Biochemist: This site on an ASCH domain-containing protein from Coriobacteriia mixes greasy, aromatic side chains with many acidic ones. How does a nanobody cover the first kind while satisfying the second?

The target: MKAISVLPIWGTFFLFGAKSIECRTWQTSHRGDLLICTSSRREPGGISGHAVCVAKLVDIVPFRKKHLELACMDEMPAKPSYAWILEDVRLIRPFPVKGKLRIYEVDEPVEVMSEPVANLSRRAEKEALDVINELYFPLVHFGDDPDARELWS

The starting nanobody: EVQLVESGGGLVQPGGSLRLSCTTSTSIRRVIVAGWYRQAPGKQRELVASIGINGKTKYADSMKGRFTISRDNARNTVFLEMNNLTTEDTAVYYCNARLYTPSRGYKDYWGQGTQVTVSS

A model of the two together, with the target as the first chain:
């Protein structure tokens, strides 16, 4: 499966359904399933060095102000950038991965654990939160940061 | 800038109930922790209840069993159901939301407050 790496905190916002646009200065011809992996950087409130979810890359367009919300960004990127439009973000059983730059292949099997997080009924939302609490929480780096603990409390 | 708008405050008799609402200008799914605080005149602001991004809740001991915090992700709203109100619950109630971004780190946002008055 084609994969990209993001900072651990962006992985967290994908899991909770807040993020569905990725901002990059480069493009790809790839469309379809894209495995979201987190970099090895230790960030409080994040999961480092894992495949954390899968999404469907449906389009890449010039990044505009309207993309800021779903990219979870407060301001326009400093360089001309592209909005990678992702749909059907789904929880998986997370597994360790050594991330690489740009797009790479991950050969490990991917076990989908949820319906798309953006379209959940109240029942499906409860089930997705149960998956997060059971499979993702043990992997979170909290450190001594009380803000990170609040993120997952 | 993220904005929080509270509503649902007012005058109520002892033993009465109110529901406070707080609507966020951004997706509530970005809100790491949302909460309600209150401040009575001459007192320090105190936590009433909070709800995390994962749905877990916390309550101050004096509110346990009387108050219920919840969130509605589709409406970008956090609710506080307050039951069995007493005159000691009279205060300004503030909505709080904590977000994280790479550019700003963790930041707390506050509403302007809504007055709750419990009097016979």
């Amino acid at each position: 499966m084609k994969a990209i790496s993001v900072l651990p905190i962006w992985g967290t916002f994908f899991l909770f359904g807040a993020k569905s646009i990725e901002c990059r200065t480069w493009q790809t011809s790839h469309r379809g399933d894209l495995l979201i992996c987190t970099s090895s950087r230790r960030e409080p409130g994040g999961i480092s060095g894992h495949a954390v979810c899968v999404a469907k890359l449906v389009d890449i367009v010039p990044f505009r102000k309207k993309h800021l919300e779903l990219a979870c960004m407060d301001e326009m990127p400093a360089k001309p950038s592209y909005a990678w439009i992702l749909e059907d973000v789904r929880l998986i059983r997370p597994f360790p991965v050594k991330g690489k730059l740009r797009i790479y292949e991950v050969d490990e099997p991917v076990e989908v654990m949820s319906e798309p997080v953006a379209n959940l009924s109240r029942r499906a939302e409860k089930e997705a939160l149960d998956v997060i609490n059971e499979l993702y929480f043990p992997l979170v780096h909290f450190g001594d940061d009380p803000d990170a603990r609040e993120l997952w409390s | 800038e993220v904005q929080l708008v509270e509503s649902g405050g007012g005058l109520v008799q002892p033993g009465g109930s109110l529901r406070l609402s707080c609507t966020t200008s951004t997706s509530i799914r970005r809100v790491i922790v949302a909460g309600w605080y209150r401040q009575a005149p001459g007192k320090q602001r105190e936590l009433v209840a909070s709800i995390g991004i994962n749905g877990k809740t916390k309550y101050a001991d004096s509110m346990k069993g009387r108050f219920t915090i919840s969130r509605d992700n589709a409406r970008n709203t956090v609710f506080l159901e307050m039951n069995n109100l007493t005159t000691e619950d009279t205060a300004v109630y503030y909505c709080n939301a904590r977000l994280y971004t790479p550019s700003r780190g963790y930041k707390d946002y506050w509403g302007q407050g809504t007055q709750v008055t419990v009097s016979s």

Structural biologist: Mutations let us examine that, though every structure and effect here is a computational prediction, not a measurement. Numbering runs sequentially along each chain, without an antibody scheme. Each variant is compared with its parent, the best design so far.

Biochemist: What about threonine 101 to isoleucine with tyrosine 106 to phenylalanine, in CDR3? Thr101 grazes target Cys72 and Asp74; Tyr106 rests against target Asp147 and Ala148.

Structural biologist: The pair is predicted to impair binding. Phe106 keeps its partners and Ile101 brushes Asp74, but binder Thr26 loses its hydrogen bond to target Glu69. Removing two hydroxyls near acids may be unfavorable.

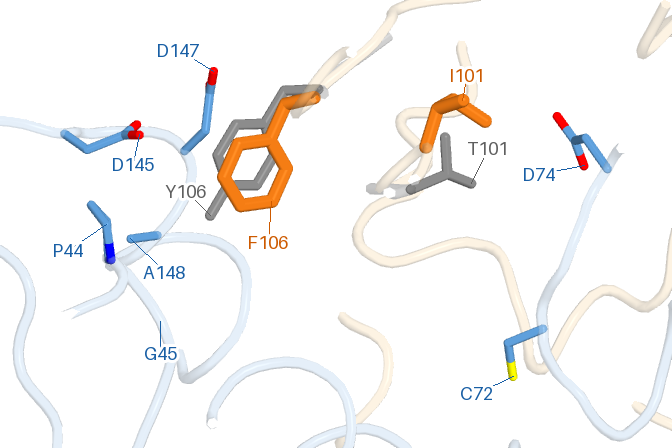
Threonine 101 to isoleucine and tyrosine 106 to phenylalanine, with old side chains gray, new ones orange, and target residues including Asp74 and Asp147 blue. Only one of the repeated predictions is pictured each time, with dashes for its possible hydrogen bonds; the description keeps to bonds found in a majority of the models.

Biochemist: And isoleucine 32 to leucine with serine 103 to isoleucine? Ile32, in CDR1, touches target Leu151; Ser103, in CDR3, has no lasting partner.

Structural biologist: Predicted binding improves, making this the parent. Leu32 meets target Trp152, while Ile103 finds no stable contact. Binder Arg98 and Tyr100 engage target Asp145, and binder Asn54 hydrogen-bonds to target Leu151's backbone. The loops may settle better, though neither mutation can be credited alone.

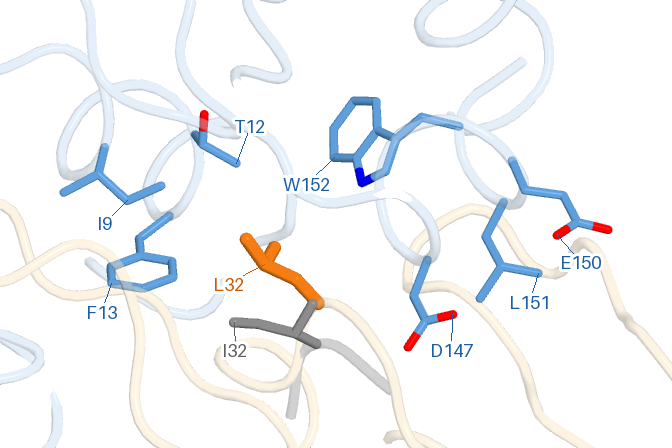
Isoleucine 32 to leucine, near target Leu151 and Trp152.

Biochemist: In CDR1, Arg30 lies against target Phe13 and Cys72 and forms a salt bridge with Asp74; Val33 touches target Leu151. Suppose we change arginine 30 to histidine and valine 33 to isoleucine?

Structural biologist: That is predicted to impair binding severely, and no reliable pose emerges. Histidine is shorter and mostly neutral, so it probably cannot replace the salt bridge, though Ile33 could also contribute.

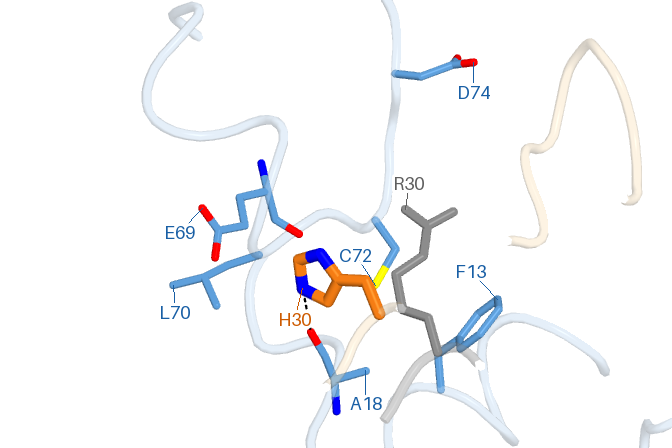
Arginine 30 to histidine, near target Phe13, Cys72 and Asp74.

Biochemist: What of lysine 56 to tyrosine, in CDR2? The lysine contacts target Leu151 and Ser153, hydrogen-bonding to the latter's backbone.

Structural biologist: Predicted binding is essentially unchanged, so the parent stays. The pose shifts, with Tyr56 against target Asn133 and Ser153. Binder Tyr100 gains a hydrogen bond to target Glu43, but binder Arg98 loses target Asp145. Gains and losses seem to cancel.

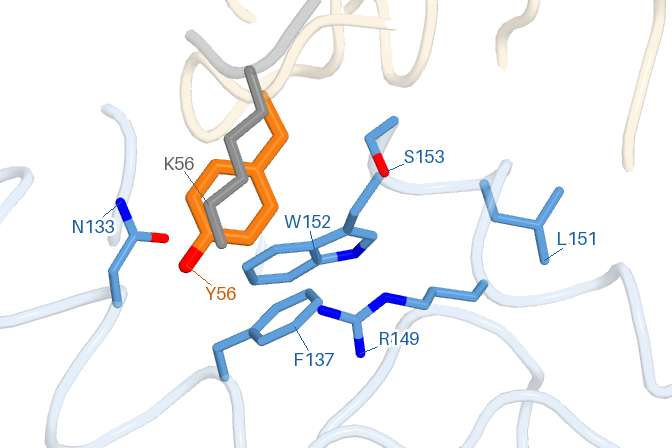
Lysine 56 to tyrosine, near target Asn133 and Ser153.

Biochemist: How about lysine 58 to tyrosine with proline 102 to glutamate? Lys58, in CDR2, forms a salt bridge with target Glu150; Pro102 sits against target Leu7, Ile9 and Trp10.

Structural biologist: Together they are predicted to improve binding, and both carry forward. Tyr58 has no persistent partner and Glu102 only skims target Trp10 and Met73, which explains little. The benefit may come from a shifted pose, in which binder Leu32 reaches target Ile9, and binder Asn54 meets target Phe16 and Asn133.

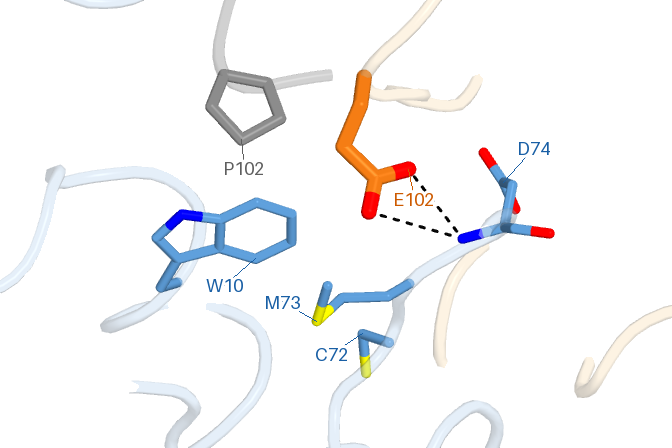
Proline 102 to glutamate near target Trp10 and Met73, with the old binder laid onto the new pose.

Biochemist: Tyr100, in CDR3, leans on target Ile9 and Trp10. What does tyrosine 100 to isoleucine do?

Structural biologist: By itself, it is predicted to impair binding greatly, leaving no trustworthy pose. Isoleucine is hydrophobic too, but this patch probably needs the reach and flat face of a ring.

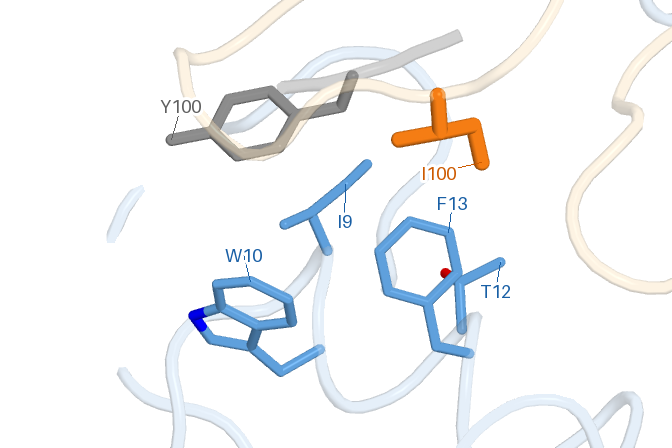
Tyrosine 100 to isoleucine, near target Ile9 and Trp10.

Biochemist: And arginine 30 to leucine with lysine 56 to glutamine? Arg30 now also hydrogen-bonds to target Cys72's backbone, and Lys56 rests on target Phe137.

Structural biologist: Binding is predicted to suffer badly, and the nanobody cannot be placed with confidence. Leucine offers neither arginine's charge nor its hydrogen bonds, a plausible cause, though Gln56 may share responsibility.

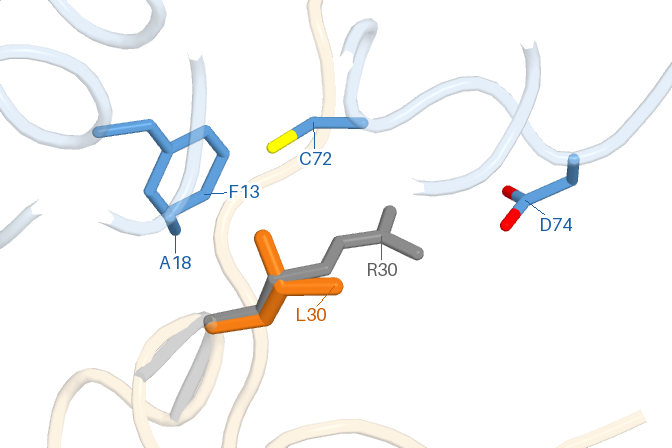
Arginine 30 to leucine near target Cys72 and Asp74, with the variant laid onto the parent's pose.

Biochemist: What about arginine 30 to valine with isoleucine 53 to alanine? Arg30 holds those same partners, while Ile53, in CDR2, nestles against target Phe16 and Trp152.

Structural biologist: These are predicted to impair binding sharply, with no dependable pose. Shortening both side chains probably sacrifices a salt bridge and hydrophobic cover at once.

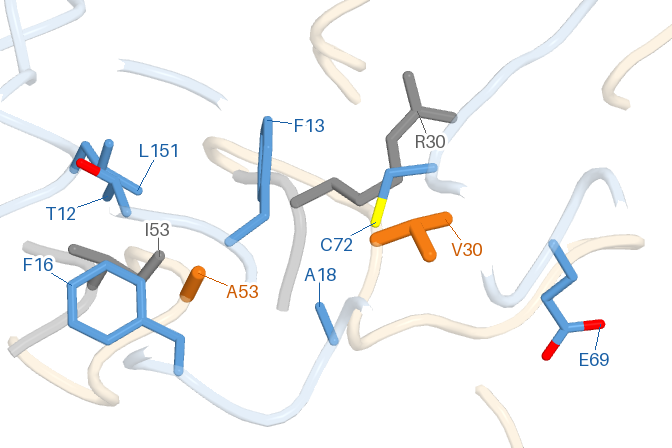
Arginine 30 to valine and isoleucine 53 to alanine, near target Phe13, Phe16 and Cys72.

Biochemist: Consider leucine 32 to isoleucine with isoleucine 53 to leucine. Leu32 touches target Ile9 and Leu151; Ile53 still meets Phe16 and Trp152.

Structural biologist: The swap is predicted to impair binding heavily, and the pose becomes uncertain. Size and greasiness are conserved, so branching presumably matters at one position or both.

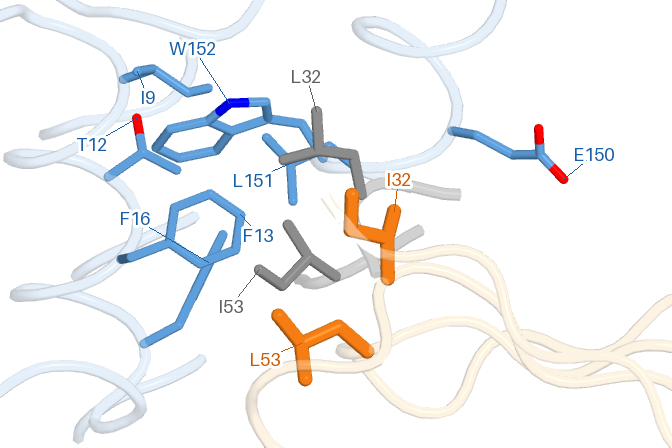
Leucine 32 to isoleucine and isoleucine 53 to leucine, near target Ile9, Phe16, Leu151 and Trp152.

Biochemist: And glutamate 102 to valine with tyrosine 106 to isoleucine? Glu102 grazes target Trp10 and Met73; Tyr106 now lies on target Pro44 and hydrogen-bonds to its backbone.

Structural biologist: The predicted result is much weaker binding, without a convincing pose. Losing tyrosine's ring and hydroxyl could explain it, but valine's effect cannot be separated out.

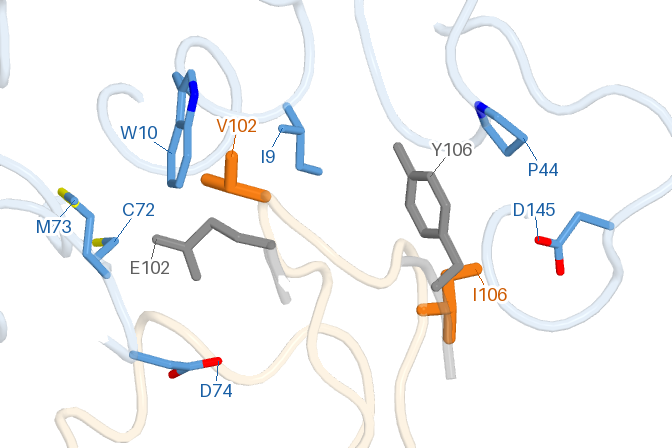
Glutamate 102 to valine and tyrosine 106 to isoleucine, near target Trp10, Pro44 and Met73.

Biochemist: What if isoleucine 53 to leucine accompanies asparagine 54 to threonine? Both original residues touch target Phe16 and Trp152, and Asn54 hydrogen-bonds to target Asn133 through backbone and side chain.

Structural biologist: This variant is predicted to impair binding markedly. Leu53 keeps only Phe16; Thr54 retains both aromatics but loses Asn133. CDR2 seems to need both close packing and those hydrogen bonds.

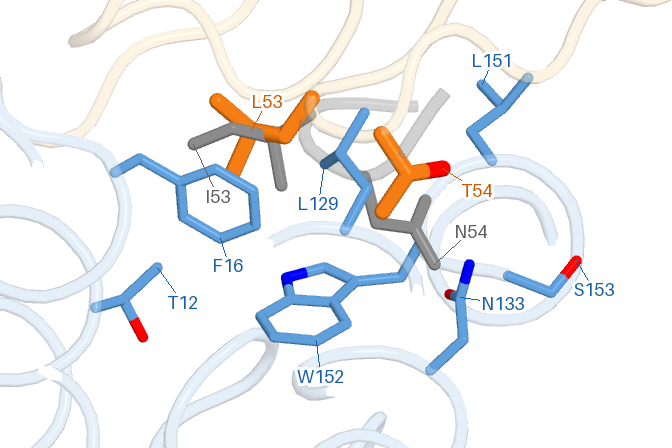
Isoleucine 53 to leucine and asparagine 54 to threonine, near target Phe16, Asn133 and Trp152.

Biochemist: Ser50, in CDR2, has no regular target contact. What happens with serine 50 to glutamine?

Structural biologist: It is predicted to impair binding. Gln50 reaches target Leu151, but binder Ile53 loses target Trp152, and binder Lys56 leaves target Phe137. The longer side chain may displace more useful contacts.

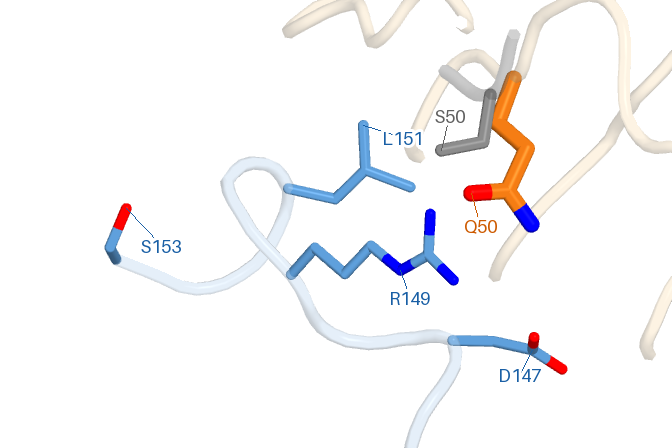
Serine 50 to glutamine, near target Asp147 and Leu151.

Biochemist: And glycine 35 to aspartate, in CDR1? The glycine also lacks a consistent partner.

Structural biologist: Predicted binding weakens. Asp35 finds no partner either, while binder Arg30 loses its hydrogen bond to target Cys72's backbone. Added bulk or charge may act indirectly; the contacts leave the cause unclear.

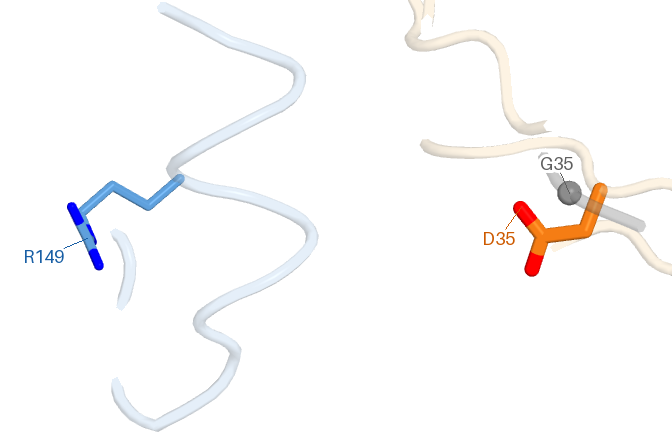
Glycine 35 to aspartate, with target Arg149.

Biochemist: Thr101 now presses against target Asp74. What about threonine 101 to serine?

Structural biologist: This mutation is predicted to improve binding and joins the parent. Ser101 hydrogen-bonds to Asp74, and binder Val33 and Leu47 gain contacts with target Ala148 and Asp147, respectively. Dropping the methyl probably lets the hydroxyl face the carboxylate, something the earlier isoleucine could not offer.

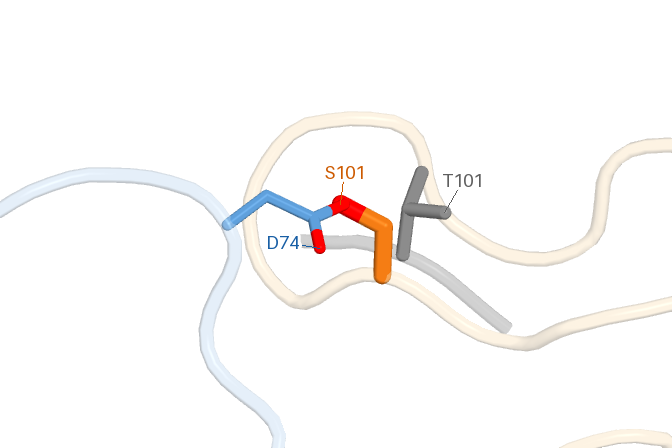
Threonine 101 to serine, beside target Asp74.

Biochemist: And tyrosine 58 to leucine? The tyrosine only brushes target Asp147 and Leu151.

Structural biologist: That is predicted to impair binding substantially. Leu58 contacts target Glu150, but binder Leu47 loses target Asp147, and binder Asn54 loses target Phe16 and a hydrogen bond to Asn133. The tyrosine may support the pose indirectly.

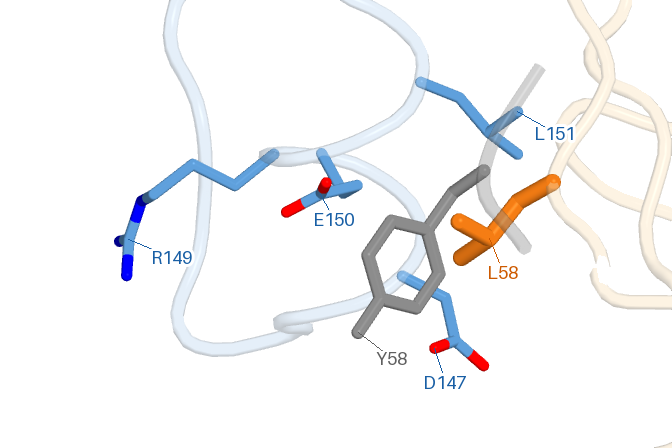
Tyrosine 58 to leucine, near target Asp147, Glu150 and Leu151.

Biochemist: Which design comes out best?

Structural biologist: The one combining Leu32, Tyr58, Ser101, Glu102 and Ile103. Its modelled interface is confident, and it is predicted to bind far better than the start.

Its sequence: EVQLVESGGGLVQPGGSLRLSCTTSTSIRRVLVAGWYRQAPGKQRELVASIGINGKTYYADSMKGRFTISRDNARNTVFLEMNNLTTEDTAVYYCNARLYSEIRGYKDYWGQGTQVTVSS

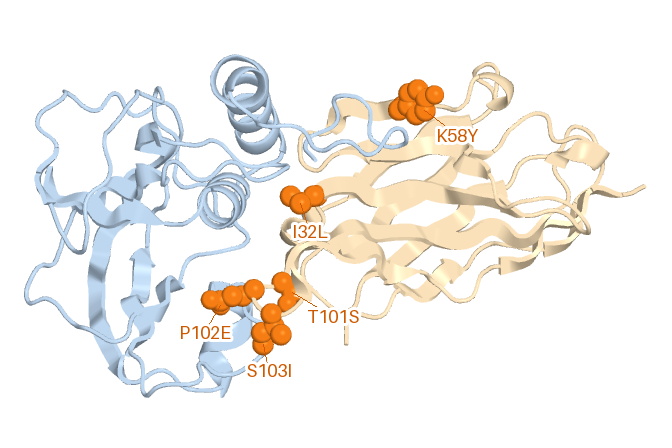
The final complex, with the target pale blue, the binder pale orange and side chains that differ from the start as orange spheres.

Biochemist: So what does this target want?

Structural biologist: The predictions favor well-fitted hydrophobic side chains at its greasy patch: aromatic Tyr100 against target Ile9, Trp10 and Phe13, Leu32 against target Ile9, and Ile53 against target Phe16 and Trp152. Around these, they favor hydrogen-bond donors: binder Arg30 and Ser101 for target Asp74, Asn54 for target Asn133, and Tyr106 for target Pro44's backbone. Binder Arg29 and Arg98 pair with target Glu125 and Asp145, though neither is varied.

They disfavor aliphatic replacements for binder Tyr58 or Tyr100, glutamine at 50 and aspartate at 35. Replacing binder Arg30, Ile53, Asn54 or Tyr106 also looks risky, although that evidence comes only from paired mutations.